A binder for this site on an acyl-CoA thioesterase from Alphaproteobacteria faces a mixed surface. Aliphatic and aromatic side chains lie among charged residues and loops, so covering the greasy parts means also accommodating polar groups that would otherwise face water.

Target sequence: MFSNTTKIEIQFGDCDPAGIVYYPNYFRFFDNATAALLSAAFDMHKRHWIEKHGILGIPMVDTGAKFSKPSRFGDIVEIRSEITDLGRSSFSVRHTLFKDGEQAIEAHEKRVWVGRDPENPEKIKSLPIPDDVRAVLSQQERTPR

The starting minibinder, 63 residues long: HRSFSPSPYALPYTDVEGITAEEMAEIQVDAWREENGDDAVDPEMEEEIRQAVRELFDEVHGQ

Predicted complex (target, then binder):
């Protein structure tokens, strides 16, 4: 299914005093990479595709990671993000972080398509992923441009 | 059935302004059912999710 690759240069502020990435910051990188994945799929910034699709957001209901190698201040890493599953209202993302062409981290996220209930607009709930969105996210991996 | 464990530090992680604890808990329960099937009606798991989300929201908003 759809995929995207992002590059990150590890900043001083991402790291502990030994210059190694403080591990919670990887989840911030993955959250940004999920936003970039969907922005590439829809060819617009998150604030625009949120509004276009009439949702309020894509909250995370599960996440985890396996850490094989640390990253250091000044490293340039690549994150490959891909849709791995599409449920009715939920979808799954896999992130693979590469350092020097070698896999350093594998992570997963489960996200939910969330907006106001059309039958009761005061209520916020999971919404079915629209057919046009499902079609775009189901496309095979390709270069974002 | 498969494990579903909300992270206590990721919840409630949400990019949705104004969502209530009950609404977020329902979203998590719905996601659990999608992954594990509707035949896995588990009132104990539902209540655990609901309680965990409620407690976290109370701590965040207990000024």
């Amino acid at each position: 299914m759809f995929s995207n690759t992002t590059k990150i240069e590890i900043q001083f502020g991402d790291c502990d005093p030994a210059g190694i990435v403080y591990y919670p910051n990887y989840f911030r990188f993955f959250d940004n990479a999920t936003a970039a994945l969907l922005s590439a799929a829809f060819d617009m910034h998150k604030r625009h595709w949120i509004e276009k699709h009439g949702i309020l957001g894509i909250p995370m209901v599960d996440t985890g990671a396996k850490f094989s190698k640390p990253s250091r201040f000044g490293d340039i890493v690549e994150i490959r993000s891909e849709i791995t599953d599409l449920g009715r209202s939920s979808f799954s993302v896999r992130h693979t972080l590469f350092k020097d062409g070698e896999q350093a981290i594998e992570a997963h996220e489960k996200r939910v398509w969330v907006g106001r209930d059309p039958e009761n607009p005061e209520k916020i709930k999971s919404l079915p992923i629209p057919d046009d969105v499902r079609a775009v996210l189901s496309q095979q991996e390709r270069t974002p441009r | 059935h498969r494990s579903f464990s909300p992270s206590p530090y990721a919840l409630p992680y949400t990019d949705v302004e104004g969502i209530t604890a009950e609404e977020m808990a329902e979203i998590q329960v719905d996601a659990w059912r999608e992954e594990n099937g509707d035949d896995a009606v588990d009132p104990e798991m539902e209540e655990e999710i609901r309680q965990a989300v409620r407690e976290l929201f109370d701590e965040v908003h207990g000024q």

All structures and binding effects here are computed, and none is an experimental finding. Each variant is compared with its parent, the best design so far.

## Tyr13Phe

The starting binder has no reliable docked position, so its loop residue Tyr13 has no assignable partner. If its hydroxyl is removed by Tyr13Phe, the binder is predicted to bind about equally well. The placement stays uncertain, and Tyr13 is kept.

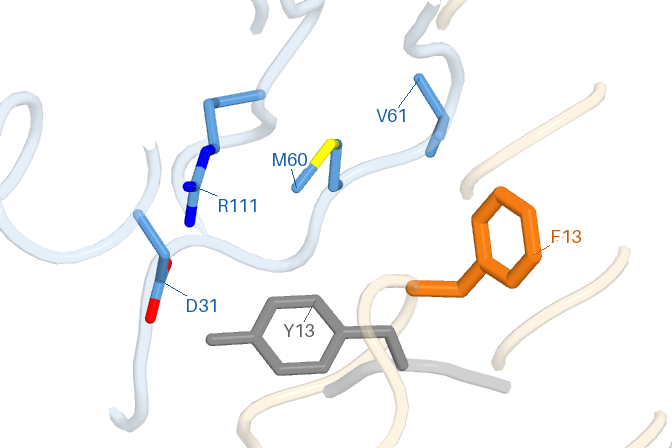
Tyr13Phe near target Asp31, Met60, Val61 and Arg111, with the old side chain gray, the new one orange and target residues blue. The close-ups each come from a single predicted structure, whose polar contacts are dashed; some don't hold up in repeat predictions, and the text doesn't count them.

## Thr14Ile/Glu23Leu

This pair makes the loop and helix 1 greasier, at positions without known contacts. Per the model, it probably impairs recognition. No dependable complex emerges to explain why.

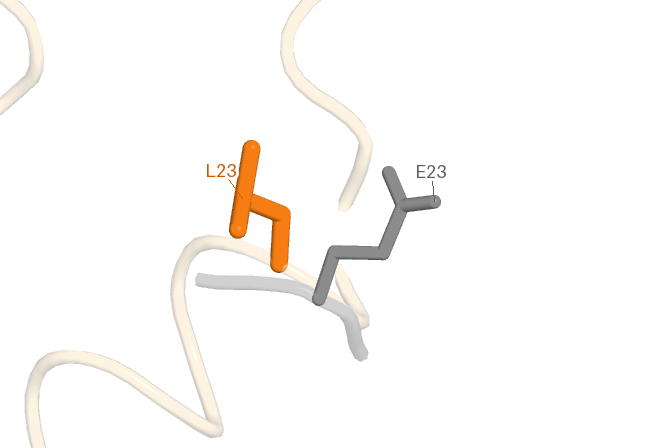
Glu23Leu, with the parent laid onto the variant's pose and no target residue close enough to draw.

## Asp15Gln/Ile27Tyr

A loop charge is neutralized and helix 1 gains an aromatic ring, again with no established partners. One would expect this variant to bind more weakly than the parent. Docking remains unresolved, and neither mutation can be singled out.

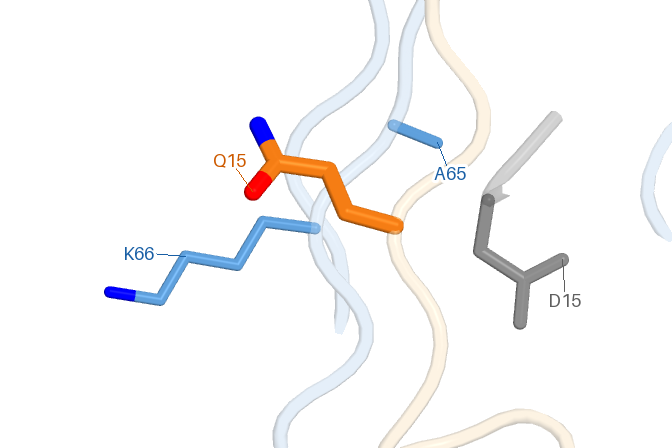
Asp15Gln near target Ala65 and Lys66, with the parent laid onto the variant's pose.

## Phe4Ala

Phe4, in the binder's N-terminal loop, has no defined contact. Cutting it back to alanine is predicted to leave binding about the same. The binder still lacks a settled position, and the parent stands.

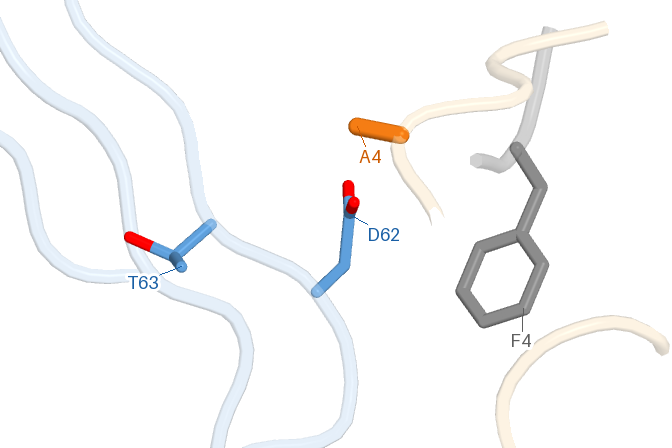
Phe4Ala near target Asp62 and Thr63, with the parent laid onto the variant's pose.

## Tyr13Trp/Ile27Arg

The loop ring grows and helix 1 gains a positive charge, where neither old residue has a trustworthy contact. Per the model, recognition probably suffers. With no credible pose, the cause stays open.

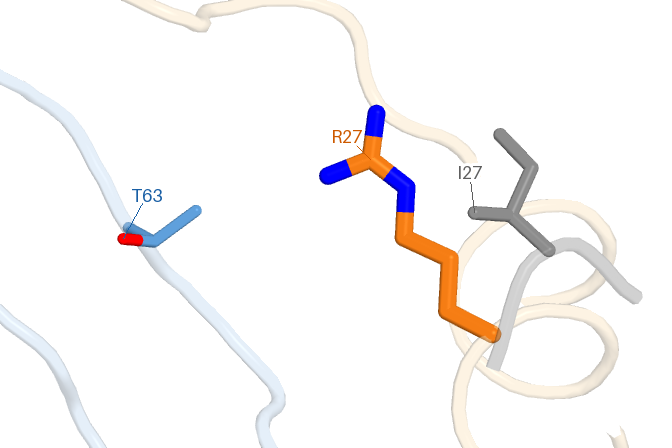
Ile27Arg near target Thr63, with the parent laid onto the variant's pose.

## Tyr9Glu/Gln28Phe

The loop trades a ring for an acid while helix 1 trades an amide for a ring; neither old residue has a known partner. One would expect far tighter binding, and this becomes the parent.

A defined complex now appears, with Glu9 against target Phe27 and binder Phe28 on target Val61. Covering that strand valine with a phenyl ring plausibly anchors the helix, though the mutations share the credit.

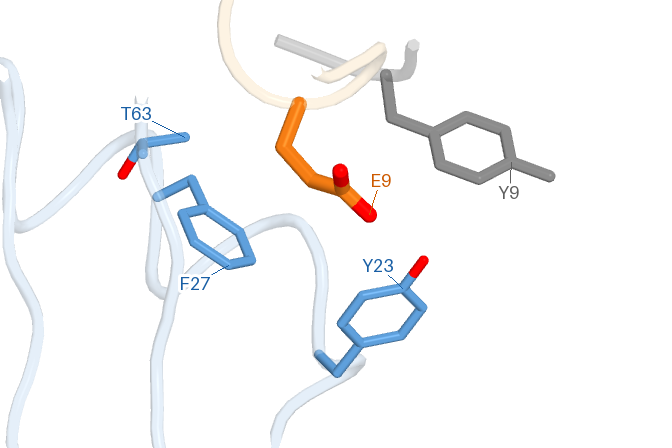
Tyr9Glu near target Tyr23, Phe27 and Thr63, with the parent laid onto the variant's pose.

## Phe28Asn/Glu34Lys

In helix 1, Phe28 covers target Val61. Glu34 lies against the target's Arg88–Ser90 turn, hydrogen bonding to its backbone and to the Ser90 side chain. If both are replaced, predicted binding is far worse.

The defined pose disappears. Asparagine offers little nonpolar surface, and lysine cannot accept hydrogen bonds as a carboxylate does; either could be responsible.

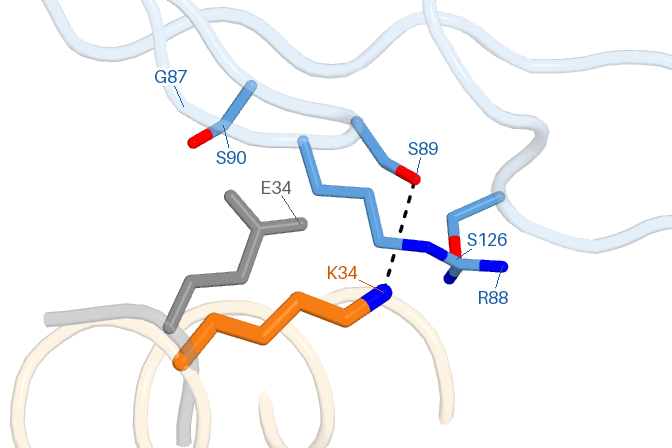
Glu34Lys beside target Gly87, Arg88, Ser89, Ser90 and Ser126.

## Glu9Ser/Gly18Ser

In the binder's loop, Glu9 rests on target Phe27 and Gly18 grazes target Ile124. Per the model, serines at both positions probably impair recognition severely.

Docking becomes uncertain. Serine may be too short at position 9, or the loop may need glycine's conformational freedom.

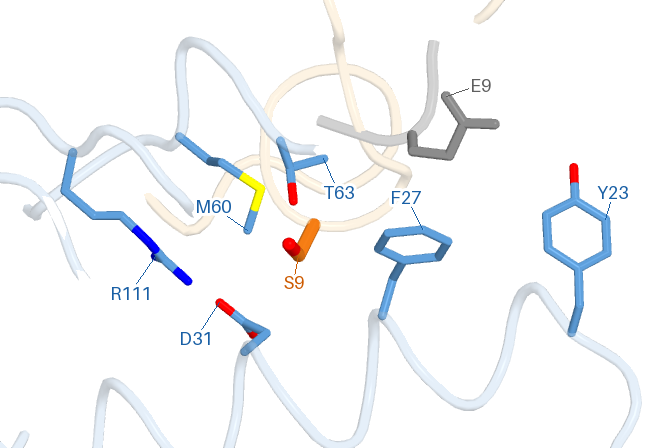
Glu9Ser, laid onto the parent's pose, near target Tyr23, Phe27, Asp31, Met60, Thr63 and Arg111.

## Glu23Trp

Glu23, in helix 1, lies against target Ile124 and hydrogen bonds to its backbone. One would expect the tryptophan variant to bind far more weakly.

No reliable pose survives this single mutation. The carboxylate probably accepts a bond from the backbone NH, a role the bulky indole cannot fill.

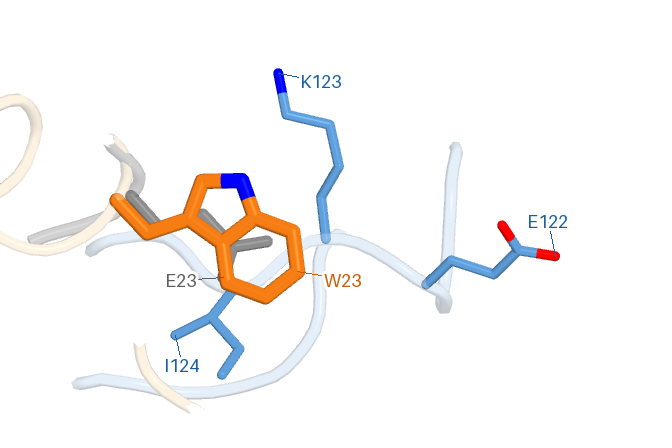
Glu23Trp beside target Glu122, Lys123 and Ile124.

## Glu9Lys/Asp15Ser

Glu9 touches target Phe27, while Asp15, further along the loop, forms a salt bridge with target Lys46 and bonds to the target's Ile58 backbone. If both acids are replaced, the binder is predicted to bind far worse.

Neither new residue holds a steady contact. Binder Ala10 also leaves target Asp62, and binder Tyr13 leaves target Arg28, suggesting a wider loosening of the loop.

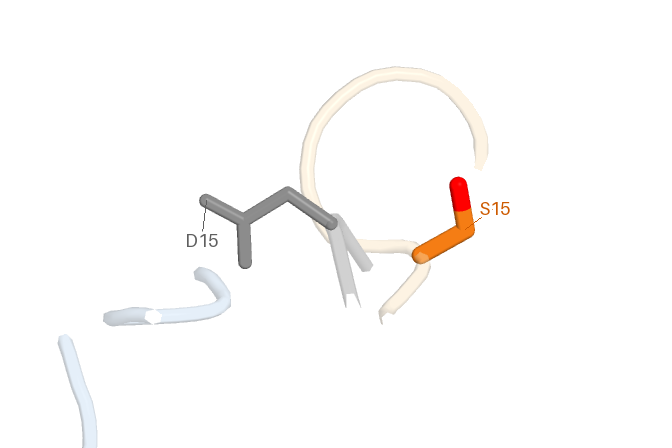
Asp15Ser, with the parent laid onto the variant's pose and no target residue close enough to draw.

## Glu9Leu/Glu23Phe

Hydrophobic residues replace the glutamates that meet target Phe27 and Ile124. Per the model, recognition is probably much impaired.

The binder loses its defined placement. Like leucine and tryptophan before it, phenylalanine at position 23 offers no acceptor for the target backbone, although Leu9 may contribute too.

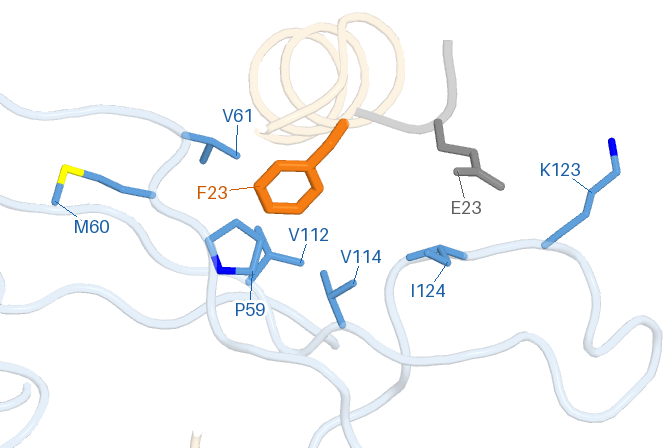
Glu23Phe, laid onto the parent's pose, near target Pro59, Val61, Val112, Val114 and Ile124.

## Ile27Leu

Ile27 of helix 1 nestles against target Val112, Val114 and Lys125. One would expect its isomer leucine to give weaker binding.

Leu27 keeps target Val114 and Lys125 but exchanges Val112 for Ser126. Binder Asp15 loses its polar contacts, and binder Val16 leaves target Gly57. Shape seems to matter here, since moving the branch point changes the fit with little change in hydrophobicity.

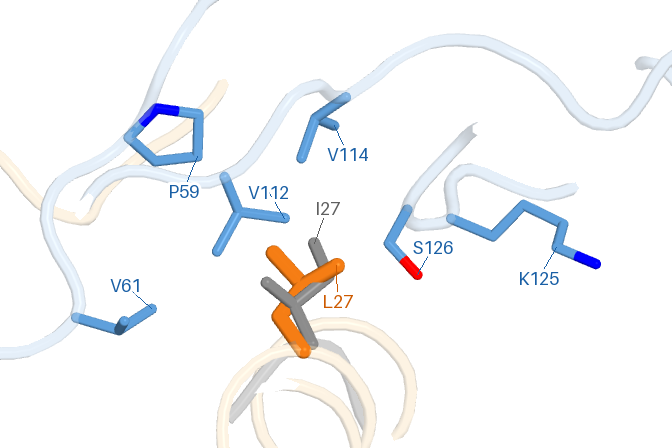
Ile27Leu among target Pro59, Val61, Val112, Val114, Lys125 and Ser126.

## Ile27Leu/Ala31Met

The same swap is paired with a longer side chain one helical turn away, where Ala31 only brushes target Val61, Lys110 and Val112. With both mutations, predicted binding is worse than the parent's.

Met31 reaches target Val112, which Leu27 again vacates. However, binder Thr14 leaves target Pro59, binder Ile19 leaves target Ile124, and Glu23 loses its backbone bond. Covering the valine from another position apparently does not restore the fit.

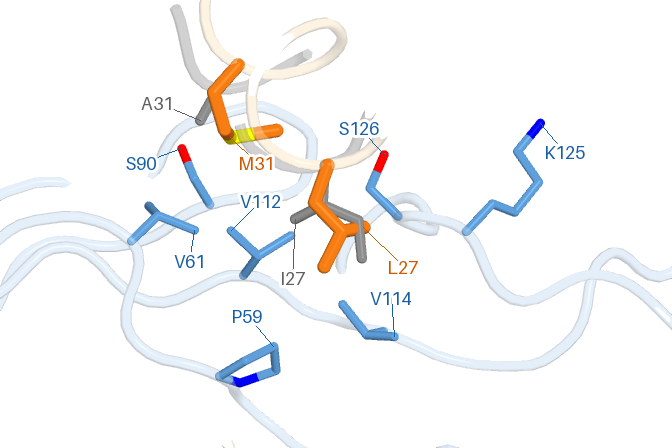
Ile27Leu/Ala31Met among target Pro59, Val61, Ser90, Val112, Val114, Lys125 and Ser126.

## Glu34Gln

This mutation removes the charge from the residue bonded to the target's Arg88–Ser90 turn while preserving its size. Per the model, it probably impairs recognition.

Gln34 retains the hydrogen bonds but no longer packs on target Arg88 and Ser89, and the contacts of binder Asp15 and of Val16 with target Gly57 lapse. A charged acceptor likely suits these backbone NH groups and the nearby arginine better than an amide or lysine does.

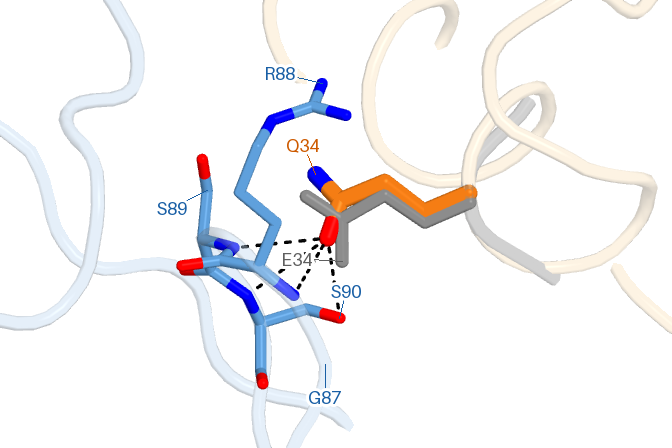
Glu34Gln beside target Gly87, Arg88, Ser89 and Ser90.

## Thr14Val/Ile19Met

In the binder's loop, Thr14 sits on target Pro59 and Ile19 on target Ile124. One would expect this variant to bind more tightly, and both mutations are carried forward.

Val14 only skims target Pro59 and Met60, Met19 stays on Ile124, and Glu9 gains target Tyr23. Binder Ala10 leaves target Asp62, and Asp15 gives up its salt bridge and backbone bond, so those appear dispensable. The loop may settle more comfortably, but the contacts do not clearly explain the gain.

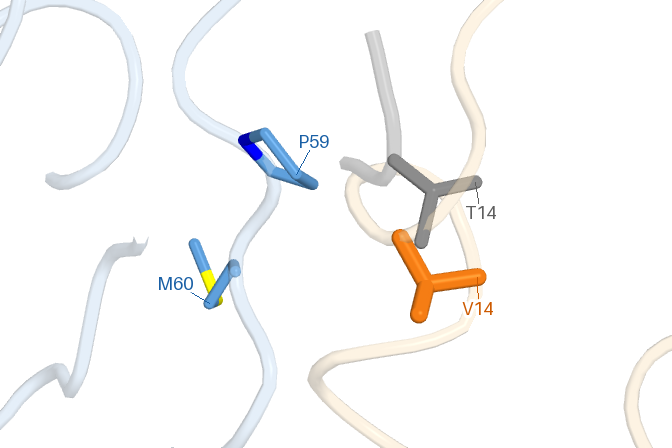
Thr14Val beside target Pro59 and Met60.

## Glu46Lys

Glu46, in the binder's helix 2, makes no lasting contact with the target. If its charge is reversed, the binder is predicted to bind better, and the mutation is kept.

Binder Lys46 makes no steady contact either, but binder Glu35 gains a salt bridge with target Lys110. The effect is presumably indirect, perhaps through altered electrostatics within the binder.

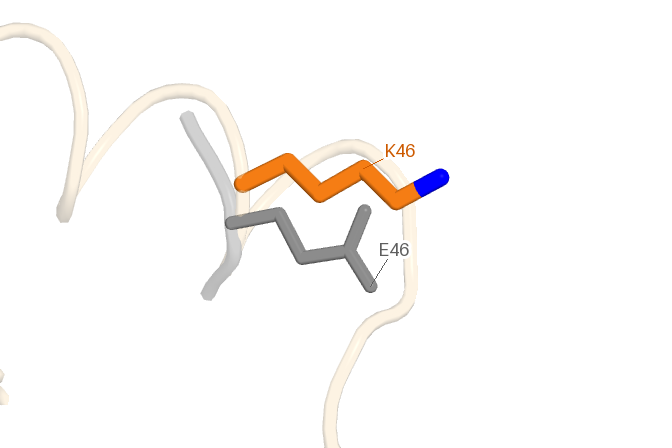
Glu46Lys, with no target residue close enough to draw.

## What the predictions favor

The best design carries Tyr9Glu/Thr14Val/Ile19Met/Gln28Phe/Glu46Lys, and is predicted to bind far better than the start, with a confidently modelled interface.

Final sequence: HRSFSPSPEALPYVDVEGMTAEEMAEIFVDAWREENGDDAVDPEMKEEIRQAVRELFDEVHGQ

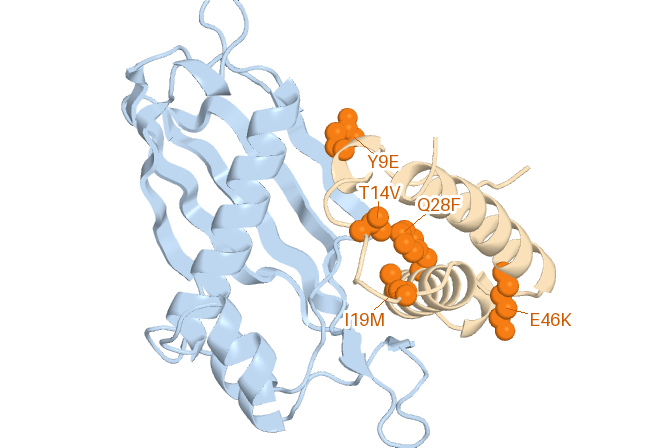
The final complex, with the target pale blue, the binder pale orange and side chains that differ from the start as orange spheres.

The predictions favor a hydrophobic face on helix 1, with Phe28 over target Val61 and β-branched Ile27 against target Val112 and Val114. Carboxylates flank it: Glu23 on the target's Ile124 backbone and Glu34 at its Arg88–Ser90 turn. Binder Asp30 bonds to target Ser126 and Glu35 pairs with target Lys110, though neither was varied.

In the loop, Glu9 packs on target Phe27 and hydrogen bonds to target Tyr23, while Tyr13 lies against target Phe27, Asp31 and Met60. Binder Ser7 bonds to the target's Thr63 backbone, and nonpolar Ala10, Val16 and Met19 cover target Met60, Leu56/Pro59 and Ile124, respectively.

The predictions disfavor hydrophobic residues at binder position 23, leucine at 27 and loss of the negative charge at 34. Replacing Glu9 or Phe28 also looks unfavorable, although those changes were only tested alongside others.